An isoleucine on one helix of the target, a phosphoenolpyruvate–glycerone phosphotransferase from Bacillota, offered a hydrophobic knob that our 82-residue starting minibinder gripped with two helices at once. All structures and binding effects described here were computed, and none was measured at the bench.

Target sequence: MIGLVIVSHSPKIAEGIVELCYEMVDEEIKIIPAGGTKDGRIGTDPIRIKEAIEKVYDEDGVGIIVDIGSSLMNAELAIELLEEKVRKKVIILDTPIVEGSISVAVQAYISNNMEDVLKAAEEARTTKKLQEQP

Starting binder: SKRKIRKVLRAIDGTIDREDMDDPALVALLILPLGQLFRPDPSVFDEVIRVLEHLLRRSRDPAIKQRVREAIAQVEAEYAAS

Computed backbone of the complex, before any changes:
Amino acid sequence: MIGLVIVSHSPKIAEGIVELCYEMVDEEIKIIPAGGTKDGRIGTDPIRIKEAIEKVYDEDGVGIIVDIGSSLMNAELAIELLEEKVRKKVIILDTPIVEGSISVAVQAYISNNMEDVLKAAEEARTTKKLQEQP
Amino acid sequence: SKRKIRKVLRAIDGTIDREDMDDPALVALLILPLGQLFRPDPSVFDEVIRVLEHLLRRSRDPAIKQRVREAIAQVEAEYAAS
Repeated sequence: MIGLVIVSHSPKIAEGIVELCYEMVDEEIKIIPAGGTKDGRIGTDPIRIKEAIEKVYDEDGVGIIVDIGSSLMNAELAIELLEEKVRKKVIILDTPIVEGSISVAVQAYISNNMEDVLKAAEEARTTKKLQEQP
Repeated sequence: SKRKIRKVLRAIDGTIDREDMDDPALVALLILPLGQLFRPDPSVFDEVIRVLEHLLRRSRDPAIKQRVREAIAQVEAEYAAS
């Protein structure tokens, strides 16, 4: 089954998002937080991200969702550190970290299809939180 | 599978019962997966619509109700076009 890695500068934010995803799905899908530095401070660590990818890796692939700033660069670096077999099946999803993670988790759980997961990520990115305003 | 889709529908339905459906951020969060659930198996379309209608009944705010009505219309249009 497609696995998910949630990357945030805050380890607590990454953990909380994983909890929200599991309100909708069950542990048949692997969803792992990879937030914070090695010593648990605010930031990101490409080694922690790499290890999380390896933990969730299944031949069906892995989706990564990132928050802001250097999280994207550190996720890209983590991907470069993977074995080629794994690296080819890992994608960073351009989606808001909270609603995108939930929508992607639901889609991965239901269809187990990366093309459908990408569509869910895109729809989350274009969905407005506020009512339309003149 | 229908089993997995129904698991997700029950989770959403339970959230609708527990939480404030006049919270626009929460409603936006629920509408998004609801709009996607029937795509792998369109035979659950009626179940998806019933959960959206439950959300509509639980909301009192006219702006949120309109947003839910728009989500229902979008799901209906996508189903009809498939």

That knob, Ile110, belonged to a largely nonpolar patch with the target's Met24, Ile102, Val106 and Tyr109. The binder's first and second helices covered it and made salt bridges to the target's Glu28 and Glu123 at the edges, while the fourth helix reached a target loop around Lys128 and Gln131. The starting design was the first lead.

The first round tried p.Leu37Val, which was predicted to be indistinguishable from the current lead. On the binder's second helix, valine rested against the target's Ile110 as leucine had, so a shorter hydrophobic group seemed sufficient. The lead stayed unchanged.

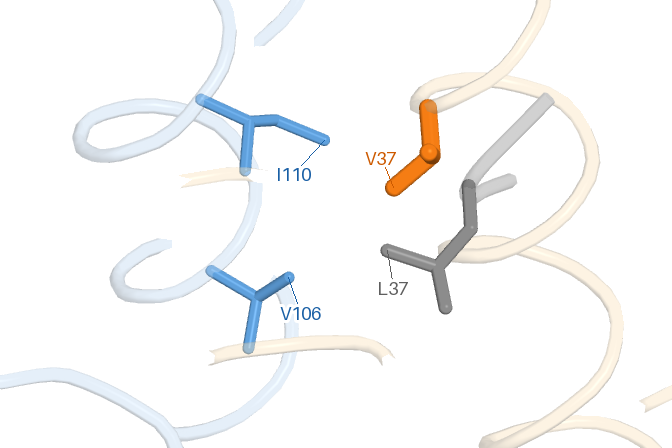
The p.Leu37Val replacement beside the target's Val106 and Ile110, with the old side chain in gray, the new one in orange and target residues in blue. These views use one predicted model apiece and draw its polar contacts as dashes; the text counts only contacts that most of the models share.

After p.Lys4Arg and p.Pro40Gln, introduced together, the binder was predicted to bind more tightly. On the first helix, Arg4 kept the lysine's salt bridge to the target's Glu28 and its contact with Tyr109. On the second, proline had simply leaned on the target's Ile110, whereas Gln40 also touched Ser111 and hydrogen-bonded to Gln107. An amide suits that polar rim, but the gain could not be assigned to either replacement alone. Both entered the lead.

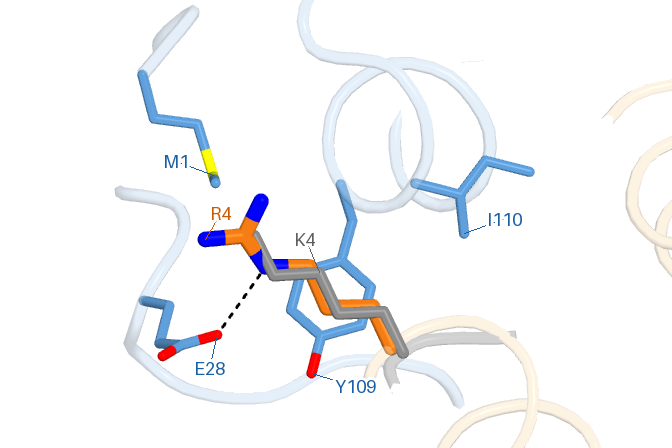
The p.Lys4Arg replacement with the target's Met1, Glu28, Tyr109 and Ile110.

Carrying p.Gln40Arg, the binder formed a weaker modelled interaction than the current lead. Arginine still lay against the target's Ile110 and Ser111, but lost the hydrogen bond to Gln107 and made no salt bridge to nearby Asp116. A long side chain with no polar partner may have been awkward to accommodate here. Gln40 was kept.

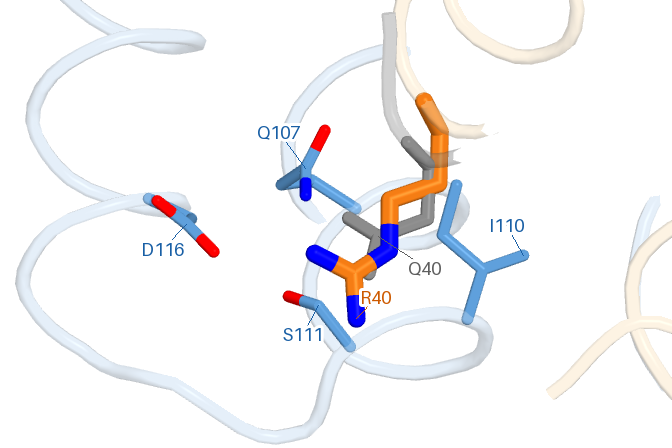
The p.Gln40Arg replacement near the target's Gln107, Ile110, Ser111 and Asp116.

Next, p.Arg67Met appeared beneficial to predicted binding. From the fourth helix, arginine had hydrogen-bonded to the backbone of the target's Lys128 and touched Gln131, while methionine made no lasting contact. The local contacts therefore did not explain the gain, although farther away the binder's Arg4 reached the target's Ile110 and its Lys7 paired with Glu28. Met67 went into the lead.

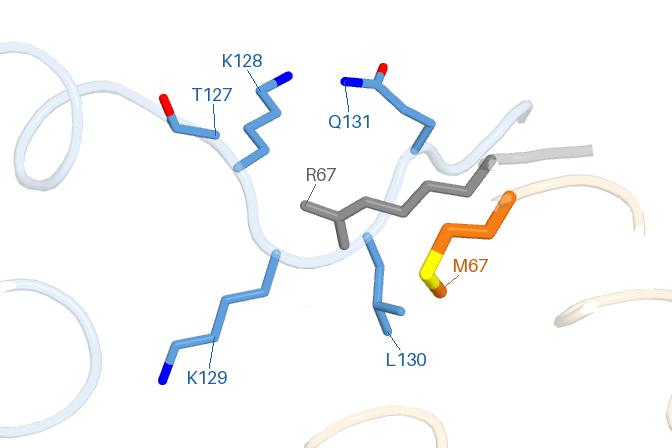
The p.Arg67Met replacement alongside the target's Thr127 to Gln131.

When p.Leu30Met was introduced, the computed complex was about as tight as before. Leucine on the second helix had packed against the target's Met24, and methionine only grazed it. Close packing at this spot seemed to matter little with another nonpolar residue in place. The lead retained Leu30.

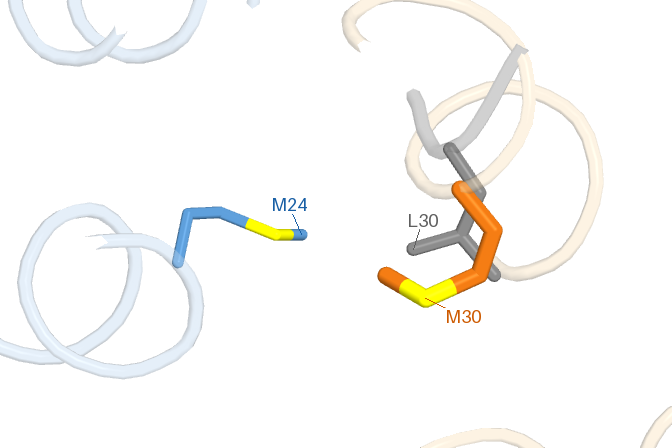
The p.Leu30Met replacement and the target's Met24.

We then evaluated p.Gln36Phe with p.Leu37Ala, and this binder was predicted to bind more weakly than the current lead. Gln36, on the second helix, had hydrogen-bonded to the target's Gln107 and to both the backbone and side chain of Ser103. Phenylalanine lay against those residues and Ala120 but could make none of those bonds, while Ala37 nearly lost touch with the target's Ile110. Covering polar groups without satisfying them was a plausible cost, though this round could not separate the two replacements. Neither was kept.

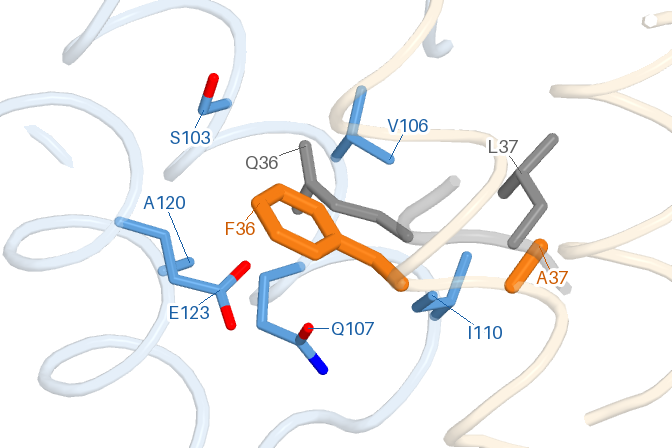
The p.Gln36Phe and p.Leu37Ala replacements with the target's Ser103, Gln107, Ile110 and Ala120.

With p.Ala11Glu, the modelled complex was probably looser than that of the current lead. Both side chains sat against the target's Met24 from the first helix, but the variant lost the binder's Lys7 salt bridge to Glu28 and its Val8 contact with Val106. A carboxylate was presumably a poor fit against a methionine next to the target's acidic Glu23. Ala11 stayed.

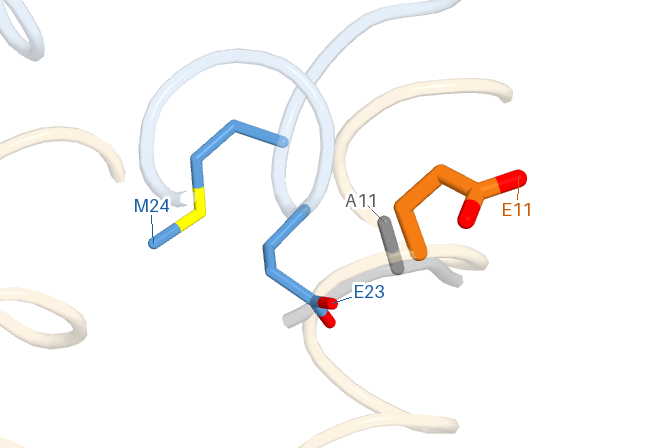
The p.Ala11Glu replacement facing the target's Glu23 and Met24.

After p.Leu30Asp, the binder was expected to bind more loosely. Aspartate barely reached the target's Met24, and along the same helix the binder's Leu29 lost Glu99, Gln36 lost its bond to Gln107, and Gln40 lost Ser111. Methionine had also given up close packing on Met24 without a penalty, so the likelier culprit was the charge, or aspartate's poor fit in a helix. The lead was unchanged.

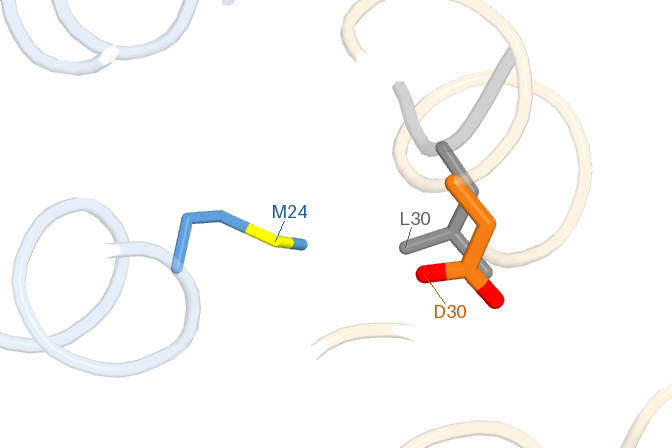
The p.Leu30Asp replacement and the target's Met24.

Carrying p.Pro33Leu, the binder made a stronger predicted interaction than the current lead. Proline, in the middle of the second helix, had touched only the target's Val106, whereas leucine spread across Met24, Ile102, Ser103 and Val106. The binder's neighbouring Leu32 also settled onto Glu123 and Ala124. Leucine probably filled the hydrophobic patch better, and it restored a backbone NH to the helix. The gain came despite the binder's Lys7 losing its salt bridges to Asp26 and Glu28. Leu33 was carried forward.

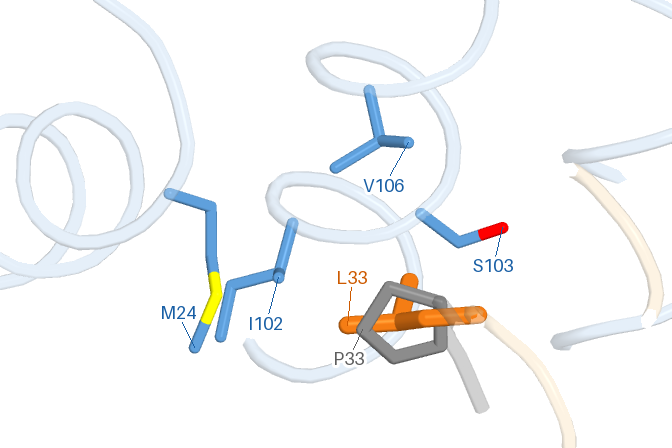
The p.Pro33Leu replacement among the target's Met24, Ile102, Ser103 and Val106.

In the next round, p.Gln40Met appeared detrimental to computed binding. Like arginine, methionine kept contact with the target's Ile110 and Ser111 but made no hydrogen bond to Gln107, and the binder's Leu33 slipped off Met24. Again, a long side chain seemed to occupy this rim without matching its polar groups. Gln40 remained in the lead.

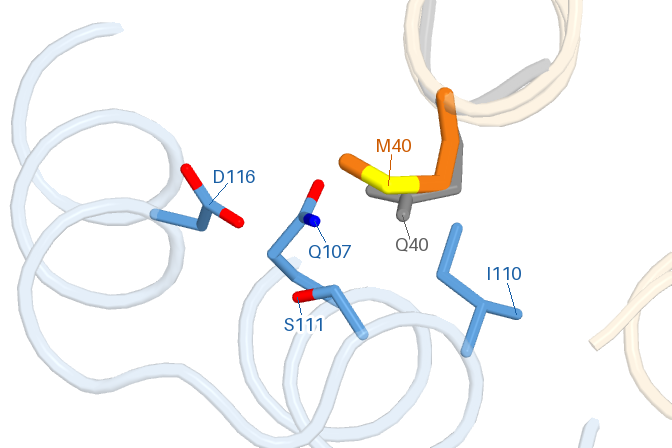
The p.Gln40Met replacement near the target's Gln107, Ile110, Ser111 and Asp116.

When p.Met67Glu was introduced, predicted binding was little different. Both side chains merely brushed the target's Gln131, so the new charge apparently had little to engage or disturb. The lead kept Met67.

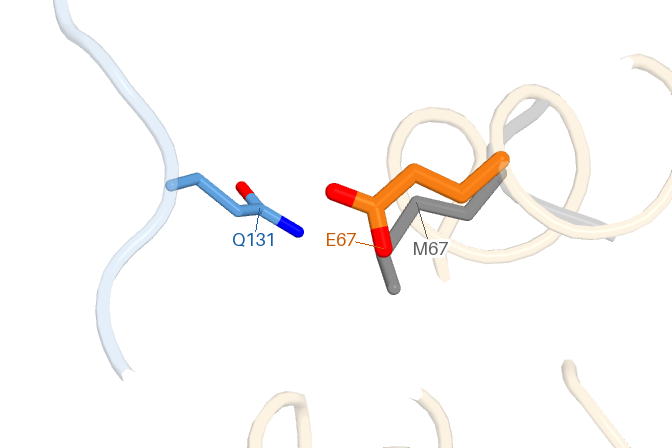
The p.Met67Glu replacement and the target's Gln131.

We evaluated p.Leu30Met again, now alongside Leu33, and this binder was predicted to bind about as strongly as the current lead. By this stage the binder's Leu30 itself hardly touched the target's Met24, and methionine did no more. With so little contact at stake, we saw no sign of a preference between them, and Leu30 stayed.

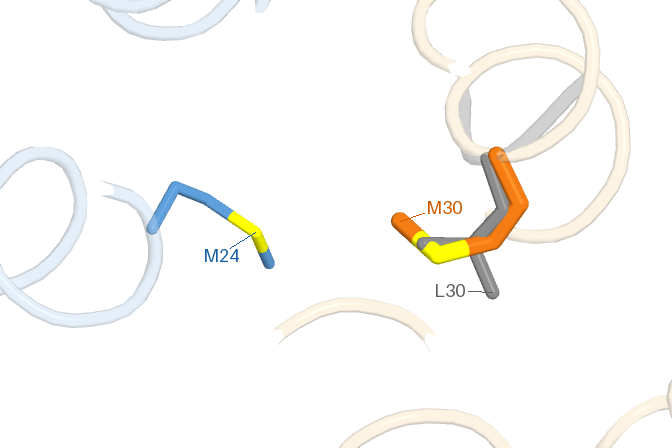
The p.Leu30Met replacement shown with the target's Met24.

With p.Met67Arg, the modelled complex was probably tighter than that of the current lead. Where methionine had only skimmed the target's Gln131, arginine recovered the hydrogen bond to the Lys128 backbone, and the binder's Ala63 packed against Gln131. A guanidinium group is a good donor to an exposed loop carbonyl. Yet removing this same arginine had helped earlier, so its value may have depended on the arrival of Leu33, or may reflect variability in the predictions. Arg67 returned to the lead.

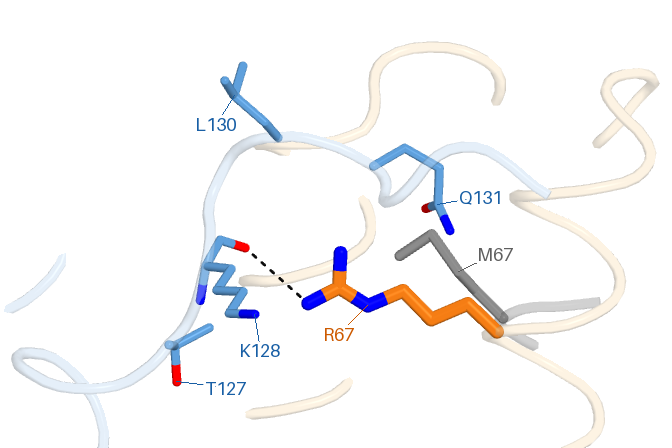
The p.Met67Arg replacement beside the target's Thr127, Lys128, Leu130 and Gln131.

After p.Leu33Gln, the binder was predicted to bind more loosely. Leucine had sat firmly on the target's Ile102, Ser103 and Val106, but glutamine made only glancing contact with Met24, Ile102 and Val106. The binder's Gln36 also lost a hydrogen bond to Ser103. Since glutamine removes the proline ring too, this suggested that leucine's advantage lay in hydrophobic packing and not merely in a more regular backbone. Leu33 was retained.

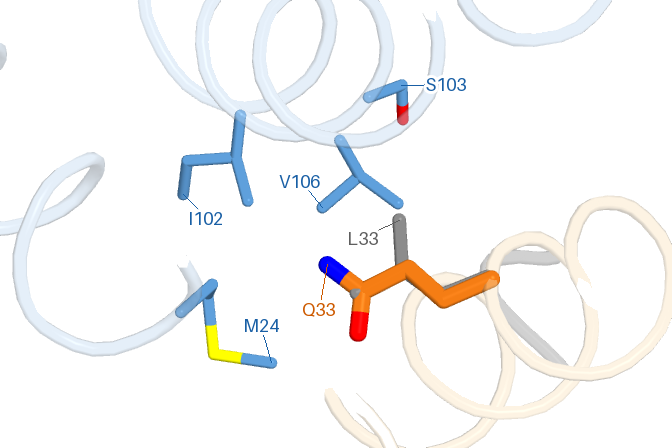
The p.Leu33Gln replacement among the target's Met24, Ile102, Ser103 and Val106.

Carrying p.Leu37Ala and p.Gln40Ala, the binder formed a computed interaction that roughly matched the current lead's. Ala37 scarcely reached the target's Ile110, and Ala40 kept that contact while giving up Ser111 and the hydrogen bond to Gln107. That bond was thus dispensable in this combination, so arginine and methionine at position 40 may have suffered more from their bulk than from its absence. The result also pointed to Phe36 as the likelier liability in the earlier pair, although the background differed. Neither alanine was adopted.

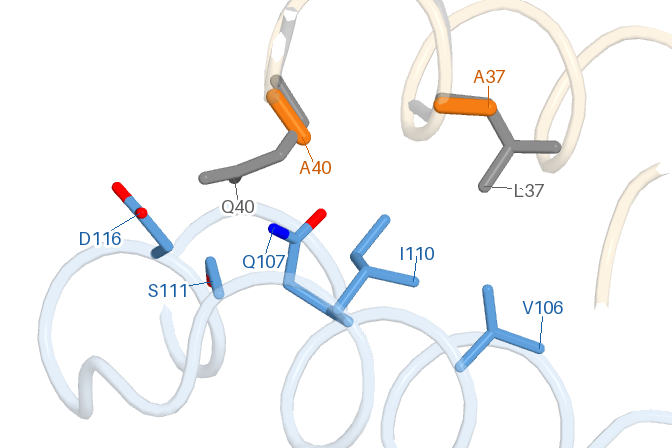
The p.Leu37Ala and p.Gln40Ala replacements with the target's Val106, Gln107, Ile110 and Ser111.

The replacement p.Lys7Val appeared inconsequential for predicted binding. On the first helix, lysine had lain against the target's Asp26 and Tyr109. Valine kept only Tyr109, while the binder's Arg3 formed a salt bridge to Asp26 and perhaps compensated. Lys7 stayed in the lead.

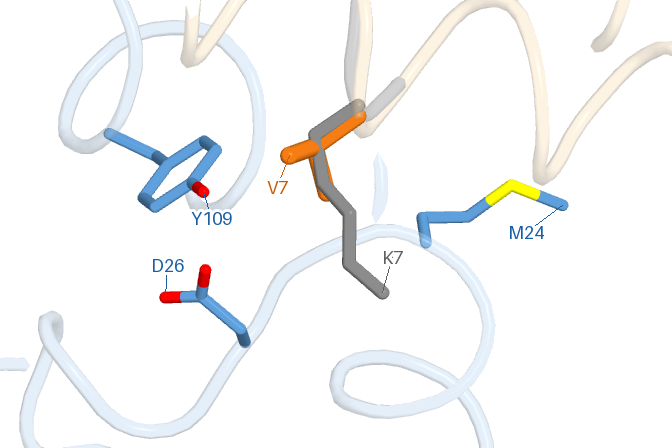
The p.Lys7Val replacement near the target's Met24, Asp26 and Tyr109.

The best design overall was the lead established when Arg67 returned. It differed from the start by p.Lys4Arg, p.Pro33Leu and p.Pro40Gln, and it was predicted to bind far better, with a confidently modelled interface.

Final binder: SKRRIRKVLRAIDGTIDREDMDDPALVALLILLLGQLFRQDPSVFDEVIRVLEHLLRRSRDPAIKQRVREAIAQVEAEYAAS

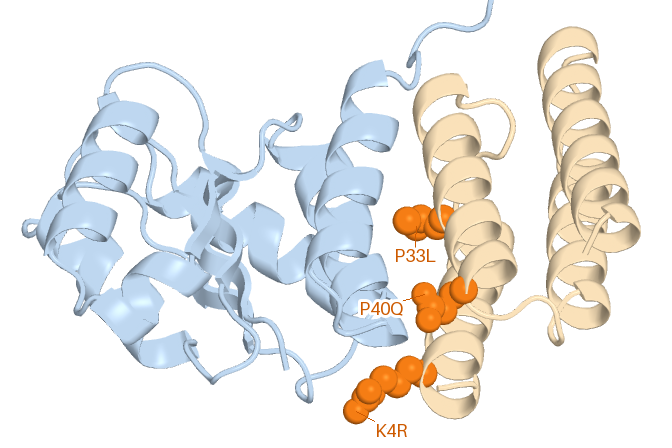
The whole final complex, with the target in pale blue, the binder in pale orange and the side chains that differ from the start as orange spheres.

For this target, the predictions favored a hydrophobic centre with matched polar groups around it. The clearest preference was for leucine at binder position 33, over the target's Ile102, Ser103 and Val106, where proline and glutamine both did worse. Next to it, the binder's Gln36 supplied hydrogen bonds to the target's Ser103 and Gln107, and an aromatic ring there was probably unwelcome. The binder's Ile5, Val8 and Leu29 completed the nonpolar face, and Arg3, Arg4 and Arg39 paired with the target's Glu28 and Glu123, though none of these was tested alone. Arginine at binder position 67 was favored in the final background, with the caveat that it had not been earlier.

There was more latitude at binder positions 7 and 37, which accepted smaller nonpolar residues, and at position 40, which took glutamine or, together with Ala37, alanine. The predictions argued against long side chains such as arginine or methionine at position 40, and against acidic residues near the target's Met24, where they favored keeping alanine at binder position 11 and leucine or methionine at position 30.